# Side-chain replacements in a minibinder against an O-methyltransferase

The starting design is a 65-residue minibinder that rests its second and third helices, and the loop between them, against an O-methyltransferase from Gammaproteobacteria.

Target sequence, possibly one domain of the protein: MNFYSYMEILERIGLENDGYETVKENKYLNITKDTGVFLDMMVCIIKPSKVLEIGTSNGYSTLWLAKNLPEKGKLITIEKQSSKAKESMSHIRKVGFENKVTSVVGTVQNYLESNNELFDMIFLDANRLEYLDYYDSLIASLRCGGLLVCDNAISHEEELKPFTCMVEEDKRLLSFTLNVGKGEFLVYKY

Starting binder sequence: METHEERNARLRRRFDAATTPEERQAVADDLADAIREMMKRPKPGDKEPKKAIKSGLKLLLDFMV

A model of the two together, with the target as the first chain:
Amino acid sequence: MNFYSYMEILERIGLENDGYETVKENKYLNITKDTGVFLDMMVCIIKPSKVLEIGTSNGYSTLWLAKNLPEKGKLITIEKQSSKAKESMSHIRKVGFENKVTSVVGTVQNYLESNNELFDMIFLDANRLEYLDYYDSLIASLRCGGLLVCDNAISHEEELKPFTCMVEEDKRLLSFTLNVGKGEFLVYKY
Amino acid sequence: METHEERNARLRRRFDAATTPEERQAVADDLADAIREMMKRPKPGDKEPKKAIKSGLKLLLDFMV
């Protein structure tokens, strides 16, 4: 099955699940297709060797990030719910990207505390209220010259404001928001 | 020599003048390469790259639609 046909299946699964589920933690809350295309474009521009995704859910955004990774590029994706992580890996295997993607089950904070890798690109799409809890280790994990993309920067602007204000005051960082999808806050590290 | 604004205007003209999908893709690739180079060069305190990167990305999104 080709990539785009499989993504249409995941879009339907996401819409059906989130229309049925009443408990937020059981929802997938997938990114929009426009955001997926944007992430693919960023991968094509940056040509990253190492990508970090914070918030796997069922792997919809993970597949967009993996699609055009350079030949030796690797993607690490972090999900705290083991059931969602297992589901995401099943989709990733069906598309044939399993050799590019490593799924880590656990909290972002624990991962970043033990992390020795520097990432060329980070996609931040998890619990926005927790971003400041691991801010220092998050920015330390971003390579100089690297790019962080933070989802929901327009749709959830007020909830993100503590994080975006911290970034805007950080002299190591250059940042701005693009009006694509639900708003993408881009952070470049000098 | 050529400013980021001049490059974007030149690439926009090439895109608008292109008559084949291959020609349009070549323009998009050139813009993507320029954006990547801008992302490699900014230094602390350099204010021009913010506007240049943002405008380049907006233009590339227009080419992709």

Binder helix 2 meets target Ile45, Lys47 and Tyr188, and the loop lies against Tyr188 and Tyr190. Helix 3 covers a hydrophobic surface formed by the target's helical Phe38, Met41, Met42 and Ile45 and its strand residues Leu174, Phe176 and Leu178. All structures and binding effects are computed predictions, not measurements. Each mutant is made from, and compared with, the best design so far, called the template.

## 1. Mutant M39L

With M39L in binder helix 2, the modelled interface improves greatly, and this mutant becomes the template. Like methionine, leucine lies against target Tyr188 and hydrogen-bonds to it through its own backbone. Elsewhere, binder Lys54 gains a hydrogen bond to the backbone of target Thr177. The less flexible leucine may fit more snugly, but the contacts hardly explain so large a gain.

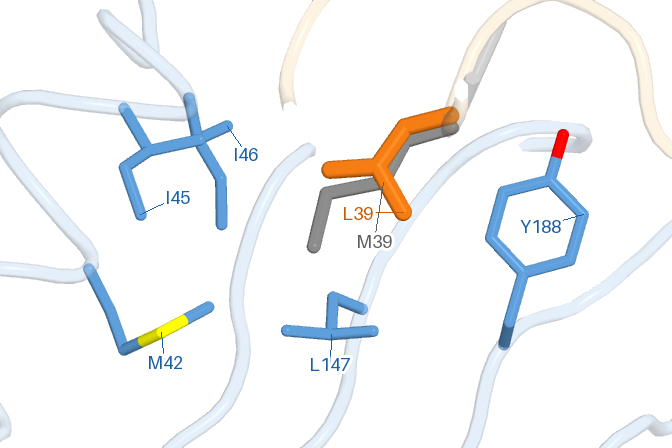
M39L, with the old side chain in gray, the new in orange, and target Met42, Ile45, Ile46, Leu147 and Tyr188 in blue. Dashes in these pictures mark polar contacts in a single prediction; the text goes by what most predictions agree on, which may be fewer bonds.

## 2. Mutant K40P, L61M, M64V

Combining K40P in helix 2 with L61M and M64V in helix 3 makes the modelled interface deteriorate sharply. In the template, Lys40 only grazes target Tyr188, Leu61 meets Phe38, Met41 and Val180, and Met64 touches Met41. The mutant cannot be placed reliably on the target. Proline may disrupt helix 2, although its effect is not isolated.

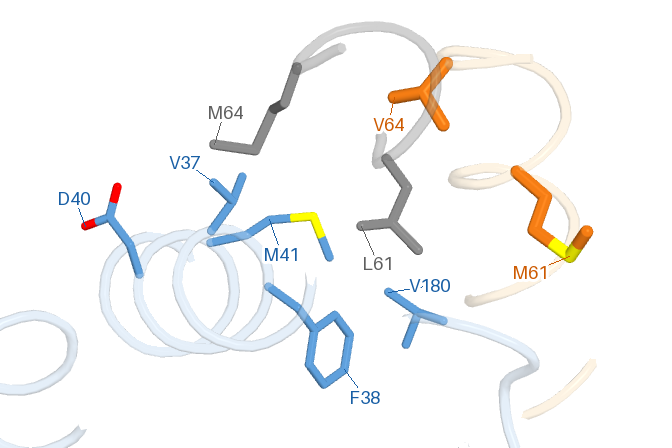
L61M and M64V laid onto the template's pose, near target Val37, Phe38, Met41 and Val180.

## 3. Mutant P42L

The loop replacement P42L improves the modelled interface by a large margin and is carried forward. Proline touches target Tyr188 and Tyr190, whereas leucine spans Tyr188 and Leu174. Binder Ala32 now reaches target Ile45, Pro49 reaches Leu174, and Asp33 forms a salt bridge with Lys47. A longer hydrophobic side chain on a freer backbone may seat the loop and both adjoining helices better.

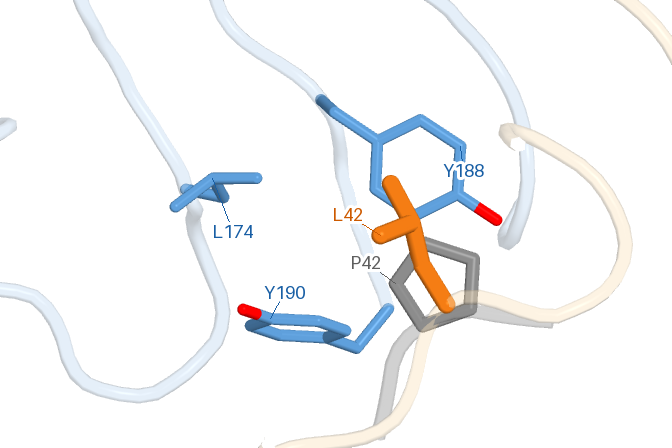
P42L beside target Leu174, Tyr188 and Tyr190.

## 4. Mutant R24K

R24K in helix 2 leaves the modelled interface essentially unchanged, and the template stays. Neither arginine nor lysine makes lasting contact with the target, and the positive charge is preserved, which probably explains the indifference.

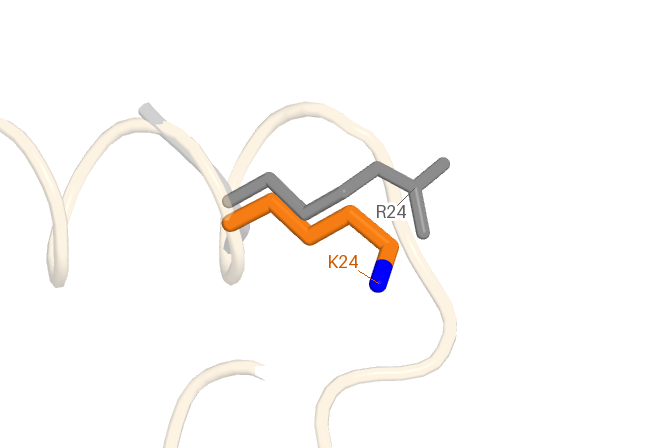
R24K, with no target residue close enough to be drawn.

## 5. Mutant K54F

The modelled interface deteriorates severely with K54F in helix 3. Phenylalanine touches target Phe176 and Leu178, as lysine does. Binder Met64 gains target Val37, but the Asp33 salt bridge disappears, Pro49 leaves Leu174 and Leu57 leaves Met41. Lysine already offers a flexible hydrocarbon stem to this surface, and a rigid ring may displace the helix.

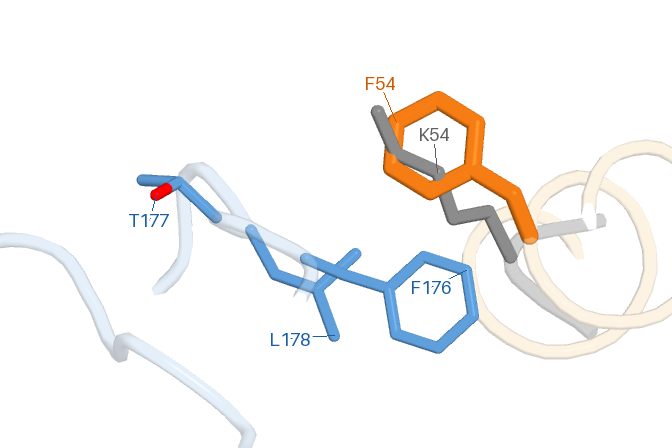
K54F beside target Phe176, Thr177 and Leu178.

## 6. Mutant A32I

After A32I in helix 2, the modelled interface is about the same, so the template is retained. Isoleucine adds target Cys44 to alanine's contact with Ile45. Binder Arg36 moves a hydrogen bond from the backbone of target Ile46 to that of Cys44, and Lys54 bonds to Thr177 again. However, Arg36 nears the like-charged target Lys47, the Asp33 salt bridge breaks, and Pro49 leaves Leu174. Gains and losses appear to cancel.

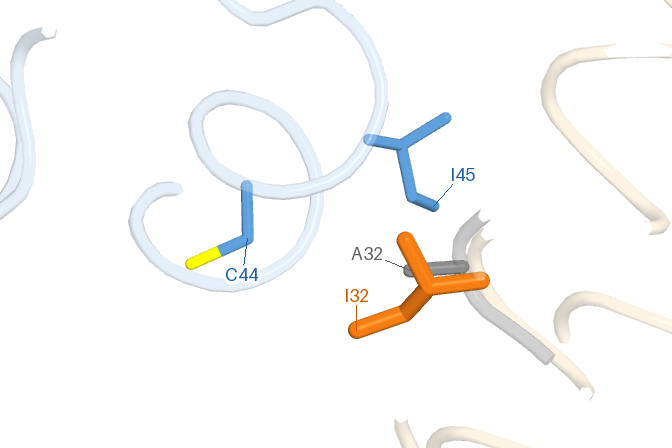
A32I beside target Cys44 and Ile45.

## 7. Mutant A32L, R36K, L39I

Together, A32L, R36K and L39I in helix 2 cause a large deterioration of the modelled interface. In the template, Ala32 and Arg36 touch target Ile45, Arg36 hydrogen-bonds to the backbones of Ile45 and Ile46, and Leu39 holds Tyr188. No dependable binding position emerges for the mutant. Lysine may fail to reproduce arginine's hydrogen bonds, but either other replacement could be responsible.

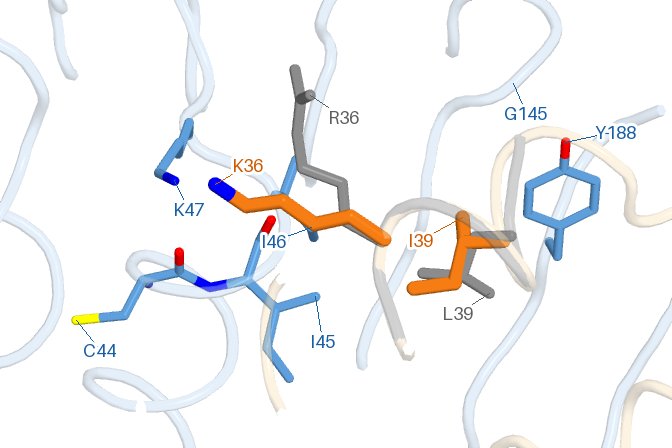
R36K and L39I laid onto the template's pose, near target Cys44, Ile45, Ile46, Lys47 and Tyr188.

## 8. Mutant P49F

With P49F, early in helix 3, the modelled interface deteriorates. Proline rests against target Leu174, while the larger phenylalanine finds no stable partner. Binder Ala32 and Asp33 also lose target Ile45 and Lys47, respectively, suggesting that bulk here disturbs the binder's seating.

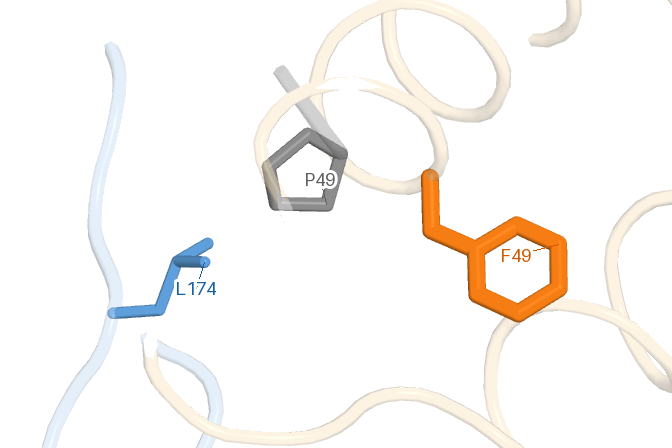
P49F near target Leu174.

## 9. Mutant L60V

L60V shortens a helix 3 side chain, and the modelled interface deteriorates greatly. Leucine bridges target Met41 and Ile45, but valine reaches only Met41. Binder Arg36 loses its hydrogen bond to target Ile45, and the Asp33 and Pro49 contacts go too, although Met64 gains Val37. Leucine's reach seems necessary to fill the space where both binder helices meet Ile45.

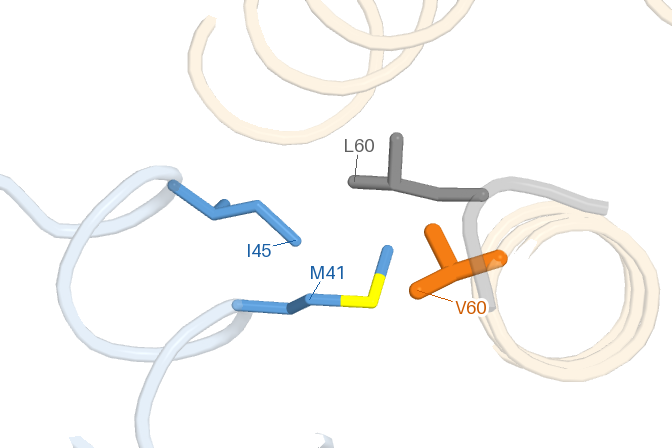
L60V beside target Met41 and Ile45.

## 10. Mutant L42P, K43E, P49G

L42P and K43E in the loop, with P49G in helix 3, leave the modelled interface far worse. The restored Pro42 keeps target Tyr188, but neither it nor Gly49 holds Leu174. Residue 43 only brushes Tyr190 with either charge. Binder Ala32, Asp33 and Leu57 lose target Ile45, Lys47 and Met41, respectively. Given mutant 3, removing Leu42 is a likely contributor.

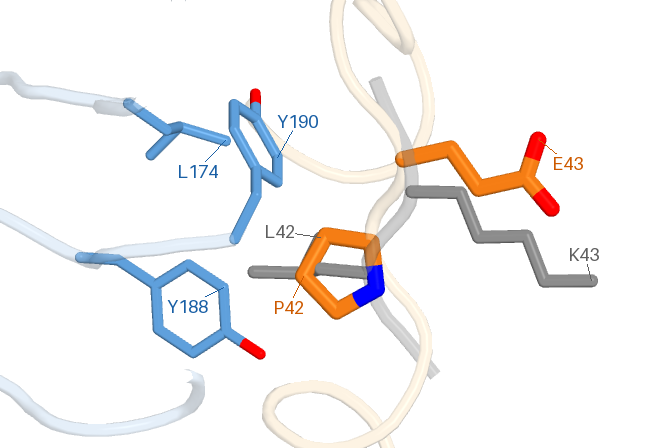
L42P and K43E near target Leu174, Tyr188 and Tyr190.

## 11. Mutant K40R, L42T, L57I

When K40R, L42T and L57I are combined, the modelled interface deteriorates. Residue 40 remains at the fringe of target Tyr188. In the loop, the small, polar Thr42 trades Leu174 and Tyr188 for Tyr190, while Ile57 in helix 3 keeps Phe176 and Leu178 but loses Met41 and Met42. Binder Arg36, Pro49 and Leu61 also shed contacts. Reduced hydrophobic coverage is a plausible cause, though no replacement can be singled out.

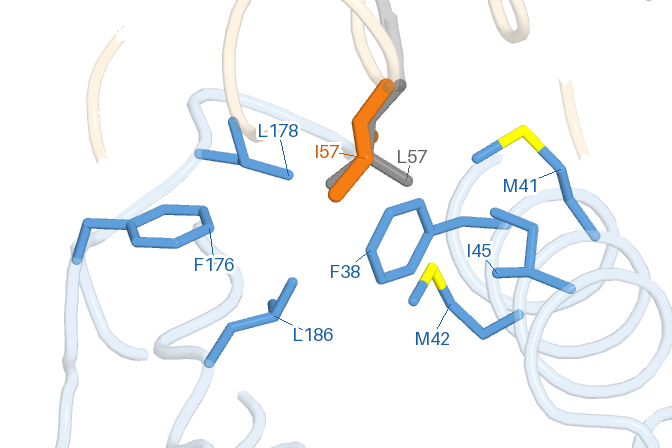
L57I among target Met41, Met42, Phe176, Leu178 and their neighbors.

## 12. Mutant A32I, P49G, L61F

A32I, P49G and L61F jointly improve the modelled interface, and all enter the template. In helix 3, Phe61 keeps leucine's contacts with target Phe38, Met41 and Val180 and adds Asp34, while binder Val65 gains Val37. Ile32 again reaches target Cys44, with the same Arg36 rearrangement and broken salt bridge as in mutant 6, and Gly49 gives up Leu174. Because A32I alone is neutral, broader coverage by the aromatic ring is a reasonable explanation, but L61F is not separated from P49G.

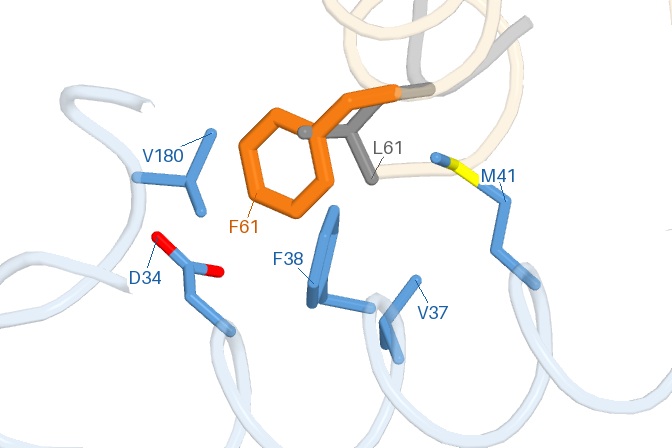
L61F beside target Asp34, Val37, Phe38, Met41 and Val180.

## 13. Mutant L39S

The modelled interface deteriorates drastically with L39S in helix 2. The binder adopts a different pose, in which residue 39 abandons target Tyr188 for Leu178 and Asn179 and hydrogen-bonds to the Asn179 backbone. This suggests that leucine is a hydrophobic anchor for which a small polar residue cannot substitute.

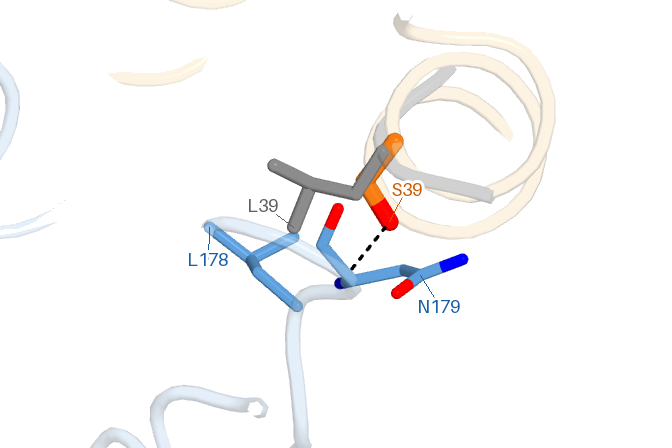
L39S near target Leu178 and Asn179, with the old binder laid onto the new pose.

## 14. Mutant K54L, L57W, F61W

Introducing K54L, L57W and F61W into helix 3 makes the modelled interface much worse. Residue 54 loses target Leu178. Trp57 keeps Phe176 but exchanges Met41, Met42 and Leu178 for Leu186, and Trp61 adds Val37. Binder Leu42 gains target Tyr190, while Val65 loses Val37 and Arg36 its bond to Cys44. The tryptophans may be too bulky for close seating, although the individual effects are unresolved.

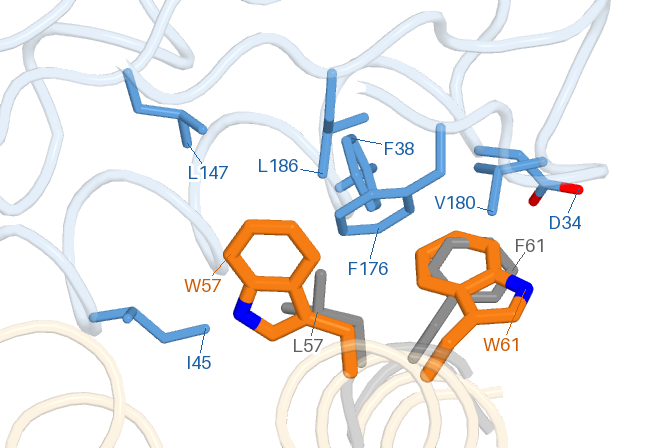
L57W and F61W near target Asp34, Phe38, Phe176, Val180 and Leu186.

## 15. Mutant L57I

On its own, L57I makes no appreciable difference to the modelled interface and is not adopted. Isoleucine keeps target Met42 and Leu178, loses Met41 and Phe176, and gains Phe38, while binder Leu42 adds Tyr190. This helix 3 site apparently tolerates another aliphatic residue of equal size, hinting that the other replacements matter more in mutant 11, although that template differs.

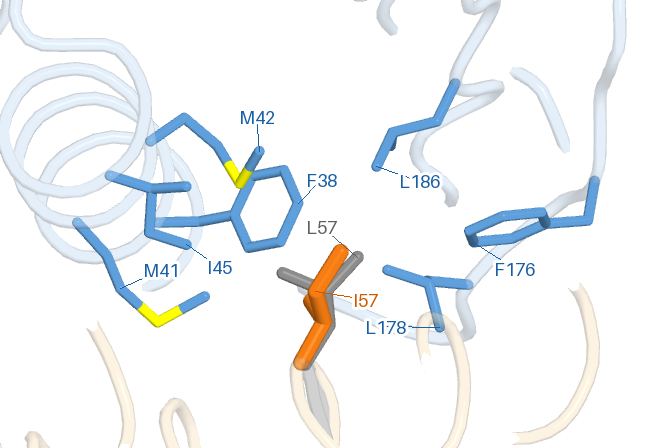
L57I beside target Phe38, Met41, Met42, Phe176 and Leu178.

## The final design and what the target favors

The best design is mutant 12, which carries A32I, M39L, P42L, P49G and L61F. Its interface is confidently predicted and, as modelled, far better than the starting one.

Final binder sequence: METHEERNARLRRRFDAATTPEERQAVADDLIDAIREMLKRLKPGDKEGKKAIKSGLKLLFDFMV

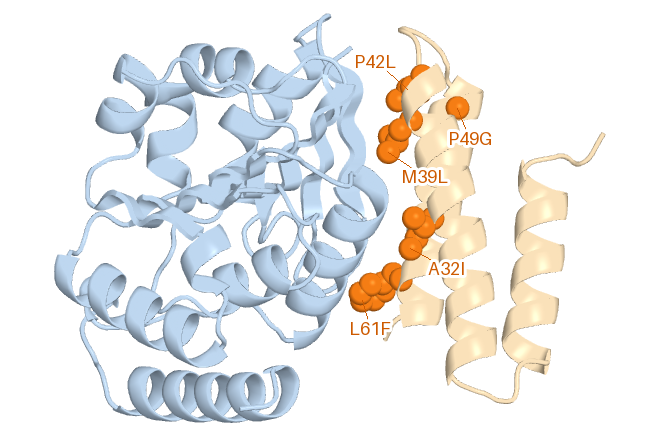
The final complex, with the target in pale blue, the binder in pale orange and side chains that differ from the start as orange spheres.

The predictions favor well-fitted hydrophobic side chains across the target's helix and strands. The clearest preferences are for leucine at binder position 39 against target Tyr188, at 42 between Leu174 and Tyr188, and at 60 across Met41 and Ile45. Position 57 accepts leucine or isoleucine, and position 54 does better with flexible lysine than with phenylalanine. Phenylalanine at 61, near target Phe38, is supported only in combination. Binder Arg36 and Lys50 supply hydrogen bonds to the target backbone, though neither is tested alone, while the Asp33 salt bridge appears dispensable.

The predictions argue against serine at 39, proline at 42, valine at 60 and phenylalanine at 49 or 54. Less directly, they disfavor proline within helix 2, threonine at 42 and paired tryptophans at 57 and 61.